The target is a CARD domain-containing protein from Candidatus Levybacteria, and the sequence used here may be just one domain of it. Its binding site is mostly helical, with nonpolar side chains bordered by charged and polar ones.

Target sequence: MLKHFYSYIVETESIEIELANLDLSEKEKEHLLRLVDSNINHSVVDTILSELCEEDKKEFLKHIKNKNQEKSWKMLYSKIQNAEEKIKKAAEDVKKEILEDIRALKKAK

Starting binder: SFAFLFPFKSPRGREISEEKGEEYLEELREEFGIDFEEVDIRSEEERLRVLEALNEIAEEIGKEMRILALYLAQRLLAAAQ

A model of the two together, with the target as the first chain:
Amino acid sequence: MLKHFYSYIVETESIEIELANLDLSEKEKEHLLRLVDSNINHSVVDTILSELCEEDKKEFLKHIKNKNQEKSWKMLYSKIQNAEEKIKKAAEDVKKEILEDIRALKKAK
Amino acid sequence: SFAFLFPFKSPRGREISEEKGEEYLEELREEFGIDFEEVDIRSEEERLRVLEALNEIAEEIGKEMRILALYLAQRLLAAAQ
Repeated sequence: MLKHFYSYIVETESIEIELANLDLSEKEKEHLLRLVDSNINHSVVDTILSELCEEDKKEFLKHIKNKNQEKSWKMLYSKIQNAEEKIKKAAEDVKKEILEDIRALKKAK
Repeated sequence: SFAFLFPFKSPRGREISEEKGEEYLEELREEFGIDFEEVDIRSEEERLRVLEALNEIAEEIGKEMRILALYLAQRLLAAAQ
């Protein structure tokens, strides 16, 4: 879907599989997956910002806006303890909630 | 119908109050021209237009956008079935 600096450590194929057996057009699936990506991204960014001081927040958001993966990771590794683990957890928590919600909707039917 | 979108409470305790939901619906109407009460959910084209608008507002940073996107994904899945 959308590519982020953290995309290489987060997969969304499990969500795509759950959506594949629903009666949705390809365009509807694409929009849903963009929303999923946005939810994951916001959780990851929120987690990162909670670990940074105000000056570092501004610099980090600049790296994100410029899509500079190398500078993003370089900053995160220097400023946040266990940055990779925290980012992966933030993404996985959202994925788990989304998967549970989708599965609950399938059962209610 | 979308007439009963709010209040919303997810299985894991995330919720959007009626008041907050009304604020979001007003913003969708005023900023994006989307009125959920007038959306024909049987129309794929109208559903796609709504989904596109929701994606535009989901770029905001914060807990509420994450909750909104999960809620609307649930409603879209229900409407599509």

The binder, an 81-residue minibinder, meets the site mainly through helices 3 and 4. Helix 3 lies along the target's K27, E28, H31 and L35, while helix 4 reaches L24, L32, I98 and L105. Every structure and every shift in binding described here comes from computation, not experiment. Each candidate mutates the template, meaning the best binder so far, and is compared with it.

## Arginine in helix 4

What does Q74R do to the starting binder? Computed binding stays about level, so the template is unchanged.

The binder's Q74 rests against the target's L105. Arginine gives up that contact to lie against the target's D101 and form a salt bridge with it. An exposed charge pair competes with water, so it may repay little more than the packing it replaces.

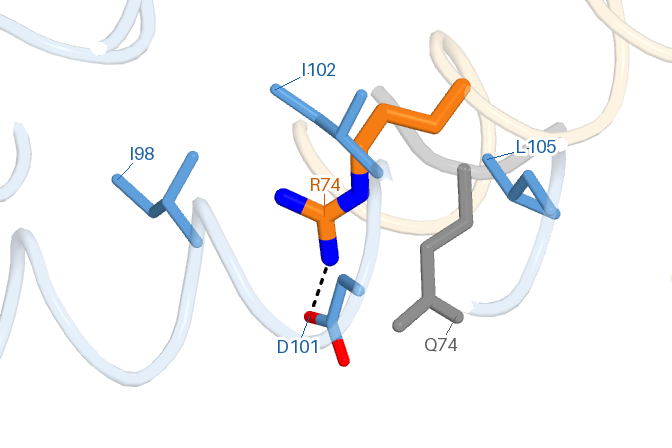
Q74R near the target's I98, D101, I102 and L105, with the old side chain gray, the new one orange and target residues blue. Dashes in these pictures mark polar contacts in a single prediction; the description keeps to bonds found in a majority of the models.

## Helix 1 and the start of helix 3

How does R12I/E44P/R47I/L48K fare? Computed binding goes down, and the template stays.

In the template, R12 and R47 form salt bridges with the target's E97 and E28, respectively. The binder's E44 hydrogen-bonds to the target's S25, and its L48 lies against the target's K27 and E28. Isoleucine and proline cannot supply those polar interactions. The candidate has no reliable predicted placement, however, so neither its contacts nor each mutation's share can be established.

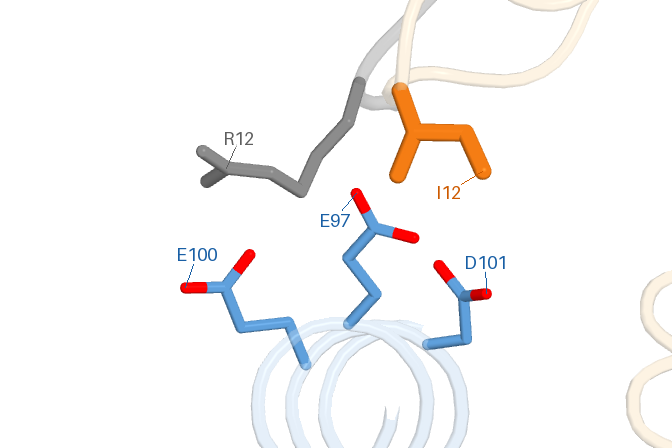
R12I near the target's E97, E100 and D101, with the candidate laid onto the template's pose.

## Across helices 3 and 4

What follows from R47K/R66T/L70V/L76R? Computed binding goes down, and none of these mutations is kept.

Lysine preserves the charge that the binder's R47 offers the target's E28, but with less reach. Valine is shorter than the binder's L70, which contacts the target's N39 and I98. The binder's R66 only grazes the target's N39, and its L76 makes no lasting contact. Lost reach is a plausible cause, but the modelled arrangement is too uncertain to confirm it.

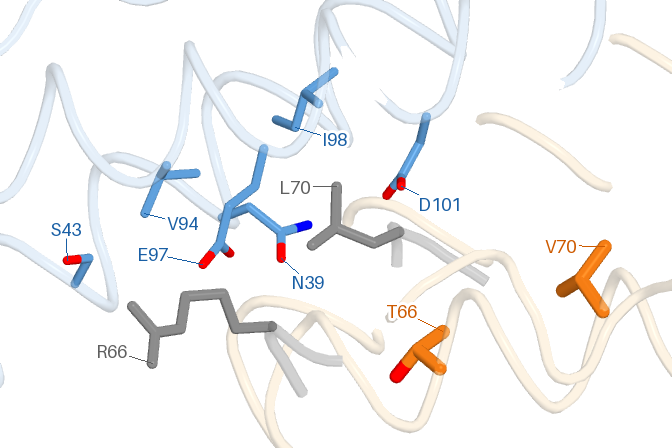
R66T/L70V near the target's N39, V94, I98 and D101, with the candidate laid onto the template's pose.

## Late helix 3 and the tail

How does the binder respond to N55I/E59S/L77F/Q81Y? Computed binding goes down, leaving the starting design as the template.

The binder's N55 hydrogen-bonds to the target's backbone at H31 and L35, which an isoleucine side chain cannot do, while its E59 merely brushes the target's S38. Aromatic rings replace L77, which sits against the target's L24 and L32, and Q81, beside the target's L22 and K109. Lost hydrogen bonds or crowding could matter, though no dependable complex emerges to distinguish them.

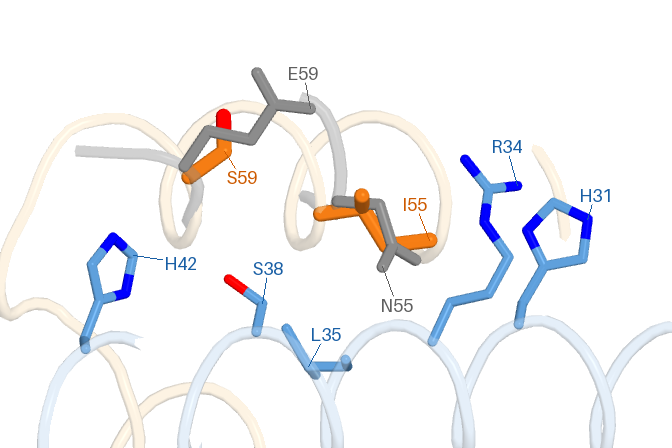
N55I/E59S with the target's H31, R34, L35, S38 and H42.

## An early loop and late helix 4

What comes of L5P/A78I? Computed binding goes up sharply, and this candidate becomes the template.

The binder's A78 reaches only the target's L105, whereas isoleucine spreads across I102, L105, K106 and K109. Its branched, nonpolar side chain suits both the hydrophobic residues and the hydrocarbon stems of the lysines. Elsewhere, the binder's Y71 settles against the target's D101 and L105, and its R66 gains a hydrogen bond to the target's S38, while its N55 loses the bond to the target's L35 backbone.

Neither leucine nor proline at loop position 5 contacts the target steadily. A78I is therefore the likelier contributor, but it is not tested alone.

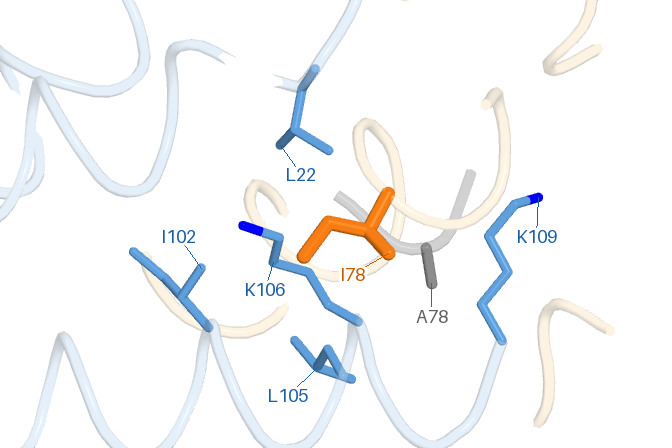
A78I with the target's L22, I102, L105, K106 and K109.

## Positions 44 and 51

What happens with E44H/L51Q in helix 3? Computed binding goes down steeply, so the template stands.

The template's E44 hydrogen-bonds to the target's S25, and its L51 lies against the target's E28 and H31. Even charged or polar residues offer flat or hydrocarbon surfaces that leucine can cover, and glutamine may cover them less well. With no trustworthy placement for the candidate, that remains an inference, and E44H could matter just as much.

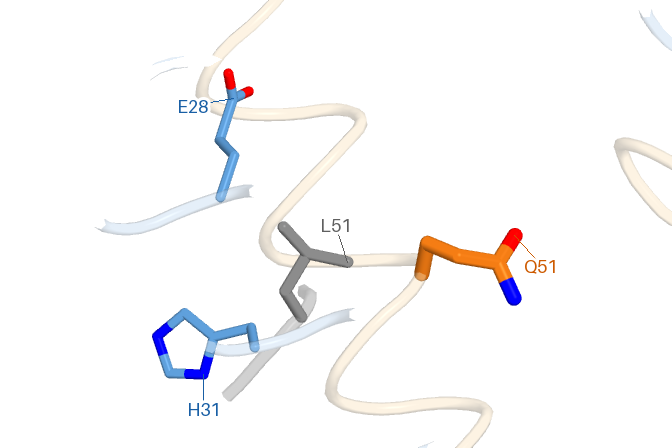
L51Q near the target's E28 and H31, with the candidate laid onto the template's pose.

## Charges at 55 and 81

What is the effect of N55D/Q81R? Computed binding goes down by a wide margin, and both mutations are discarded.

The binder's D55 forms a salt bridge with the target's R34 and a hydrogen bond with H31, but gives up asparagine's bond to the H31 backbone and its packing on L35. The binder's terminal Q81 touches the target's L22, D23 and K109 and bonds to the D23 backbone. Arginine keeps that bond, adding one to the target's L22 backbone and a salt bridge with E28.

These attractive contacts do not explain the loss. Stripping water from the new charges may cost more than pairing them returns.

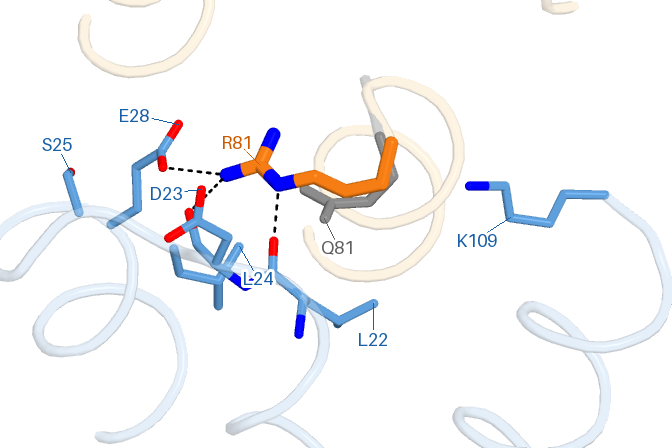
Q81R with the target's L22, D23, L24, S25, E28 and K109.

## Along both contact helices

Where does E44Q/R47Q/L54Y/Q74M lead? Computed binding goes down markedly, and the template is retained.

R47Q removes the charge that pairs with the target's E28, and E44Q alters the partner of the target's S25. Tyrosine adds bulk where the binder's L54 skims the target's L35, and methionine replaces Q74, which in this template contacts the target's I102. The candidate's position on the target is unresolved, so no single substitution can be blamed.

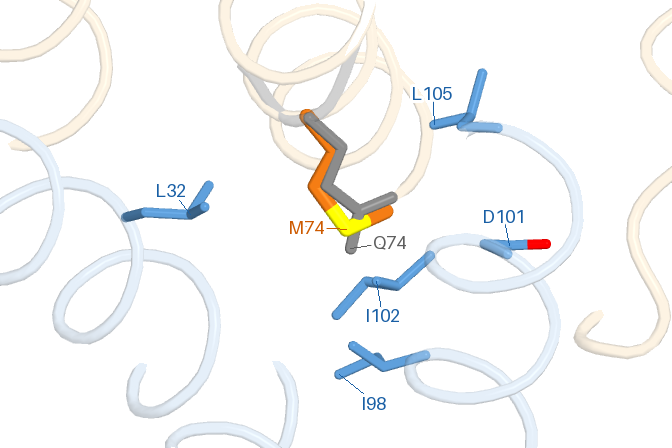
Q74M with the target's L32, I98, D101, I102 and L105.

## Tyrosine at the C-terminus

What does Q81Y do on its own? Computed binding goes down heavily, so glutamine stays.

Tyrosine lies against the target's L22, D23 and L24 and hydrogen-bonds to E28. It loses glutamine's bond to the target's D23 backbone and the contact with K109. That bond is unlikely to be the whole story, since R81 keeps it in a candidate that also fares badly. Both larger residues reach toward the target's E28, suggesting that glutamine's size suits this spot better.

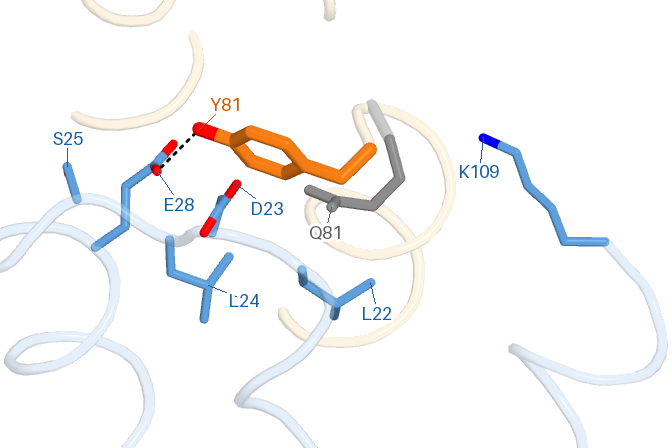
Q81Y with the target's L22, D23, L24, S25, E28 and K109.

## Position 67

How much does I67Q, in helix 4, matter? Computed binding goes down, and the template keeps its isoleucine.

Either side chain makes only glancing contact with the target's N39. The differences lie elsewhere: the binder's R12 and R66 lose hydrogen bonds to the target's N39 and S38, respectively. Isoleucine may help hold the binder's own structure in position, an indirect role that its target contacts would not reveal.

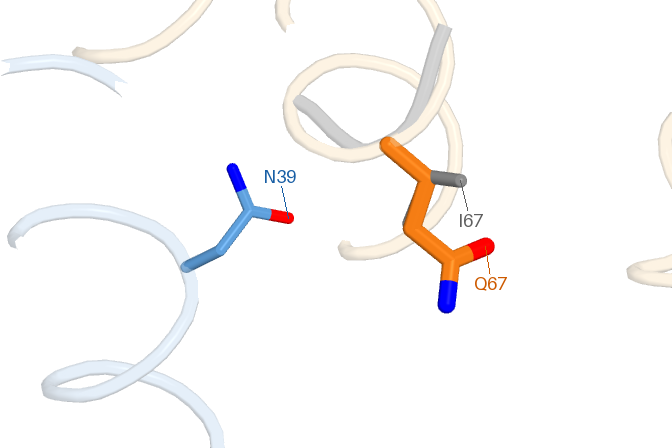
I67Q beside the target's N39.

## The middle of the binding face

What results from L51K/E52P/L70F/L77A? Computed binding goes down a long way, and the candidate is dropped.

In the template, L51 and E52 both contact the target's H31. The binder's L70 nestles among the target's L35, V36, N39 and I98, and its L77 meets the target's L24, E28 and L32. Lysine adds charge, proline can distort helix 3, phenylalanine may crowd its site and alanine may leave a gap. Any could contribute, and no credible binding arrangement is predicted.

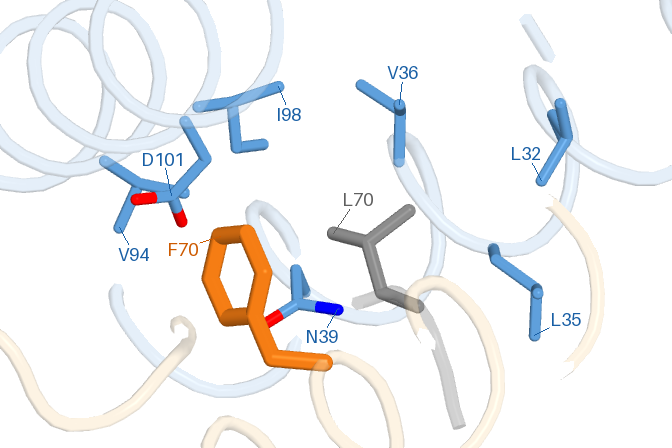
L70F with the target's L32, L35, V36, N39, V94, I98 and D101.

## Neighbors in helix 4

What does R66V/I67A bring? Computed binding goes down, and the template carries on unchanged.

The binder's V66 still contacts the target's S38, N39 and H42, but lacks arginine's hydrogen bonds to S38 and H42. Its A67 bonds to the target's N39 through the backbone. The binder's K63 also leaves the target's H42, while its N55 regains the bond to the target's L35 backbone. Since I67Q also lowers computed binding, losing the isoleucine may matter here, although this pair cannot separate the causes.

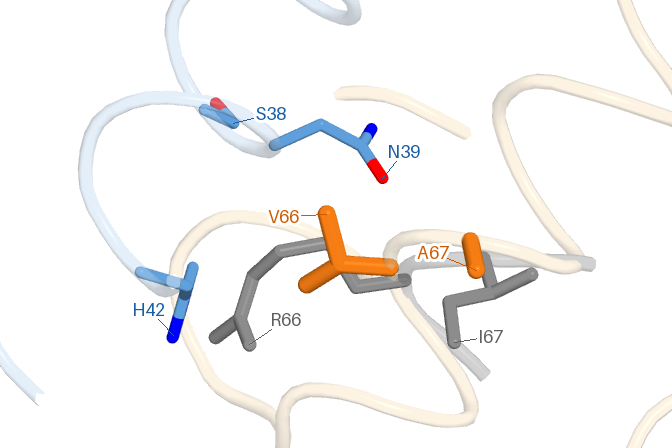
R66V/I67A with the target's S38, N39 and H42.

## Isoleucine at 74

How does Q74I compare with the template? Computed binding goes up, making this the new template.

The binder's Q74 touches the target's I102, while isoleucine covers both I102 and L105. A compact nonpolar side chain seems to suit this patch better than glutamine or the arginine tried earlier. The methionine candidate carries too many other changes to test that idea.

The gain comes even though the binder's K63 and I78 lose contact with the target's H42 and I102, respectively, and its R66 loses the bond to the target's S38.

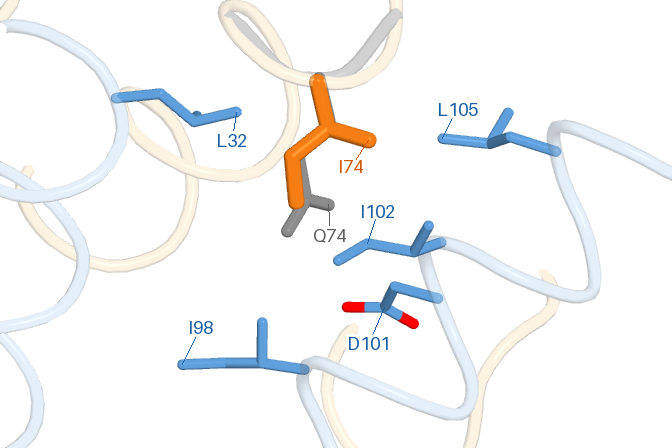
Q74I with the target's L32, I98, D101, I102 and L105.

## Helices 1 and 3 and the loops

What about E15R/F36Y/L54Q/I61S? Computed binding goes up, and all four mutations join the template.

The binder's E15 has no stable target contact, and R15 only approaches the target's E97. Its Q54, like the leucine before it, grazes the target's L35. Loop positions 36 and 61 make no persistent contact before or after, and the binder's R66 loses its hydrogen bond to the target's H42. Positive charge near the target's E97 might help, but the contacts do not account for the gain or single out a mutation.

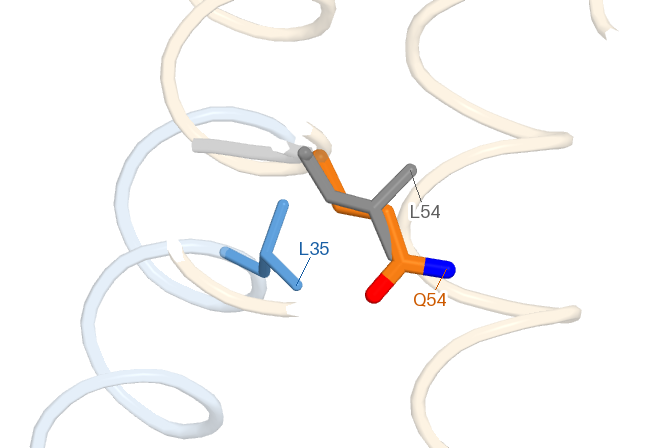
L54Q beside the target's L35.

## Positions 70 and 79

How does L70E/A79T in helix 4 turn out? Computed binding goes down, so neither mutation is carried forward.

The binder's L70 contacts the target's L35, V36, N39 and I98. Glutamate keeps only I98 and puts a negative charge near the target's D101. At binder position 79, alanine and threonine make the same backbone hydrogen bond to the target's K109. Lost packing and repulsion make L70E the likelier cause, though it is not isolated.

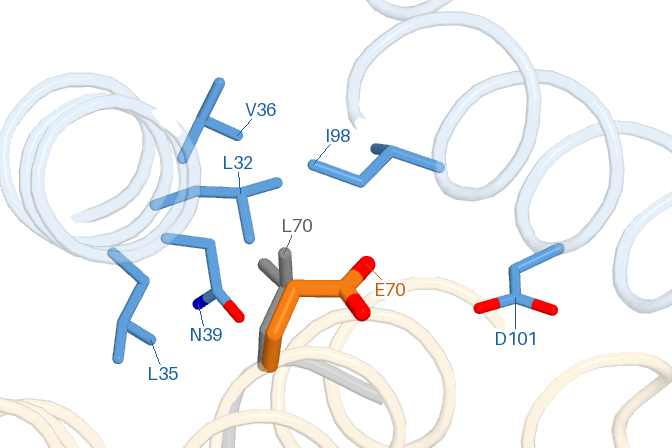
L70E with the target's L32, L35, V36, N39, I98 and D101.

## Around the starts of helices 1 and 3

What does S10A/P11A/E44Q/L48F do? Computed binding goes down substantially, and the template remains.

The binder's S10 and P11 lightly touch the target near D101, and the proline may also shape the start of helix 1. E44Q removes a negative charge near the target's E28 but alters the partner of S25. Phenylalanine enlarges the binder's L48, which lies against the target's K27 and E28. The candidate cannot be placed reliably, so the cause stays open.

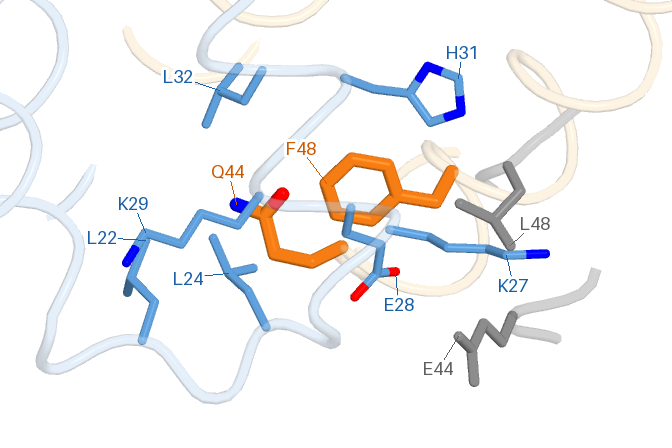
L48F/E44Q near the target's K27, E28 and H31, with the candidate laid onto the template's pose.

## What the predictions favor

The best design carries L5P/E15R/F36Y/L54Q/I61S/Q74I/A78I. Its computed binding is far above that of the starting binder, and its interface is predicted with confidence.

Final binder: SFAFPFPFKSPRGRRISEEKGEEYLEELREEFGIDYEEVDIRSEEERLRVLEAQNEIAEESGKEMRILALYLAIRLLIAAQ

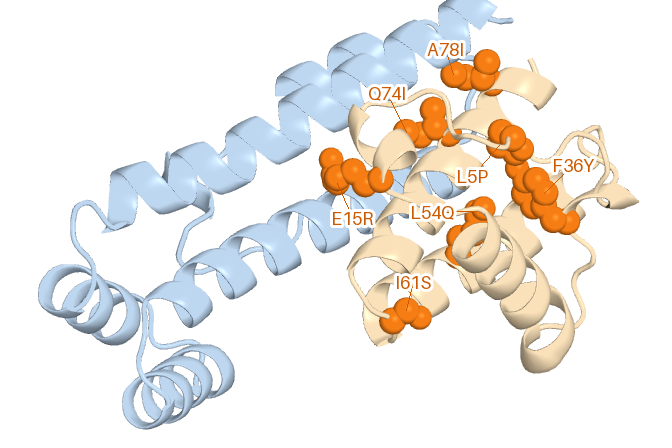
The whole final complex, with the target pale blue, the binder pale orange and the side chains that differ from the start as orange spheres.

The predictions favor an aliphatic face on helix 4. The binder's L70 fits among the target's L35, V36 and I98, and its L77 meets L24 and L32. Its I74 and I78 cover the surface around the target's L105, helped by Y71. Of the retained mutations, only Q74I has a predicted benefit established on its own.

On helix 3, the favored design keeps L48 and L51 against the target's K27, E28 and H31. Polar partners surround the packing: the binder's R12 pairs with the target's E97, R47 with E28, E44 with S25, and N55 with the backbone at H31 and L35. Evidence for these comes from combined mutations, so their individual importance is uncertain.

Single mutations support keeping isoleucine at binder position 67 and glutamine at 81. The predictions argue against larger residues at 81, negative charge at 70, and changing several established contacts at once. They also give no reason to trade close packing for a new salt bridge.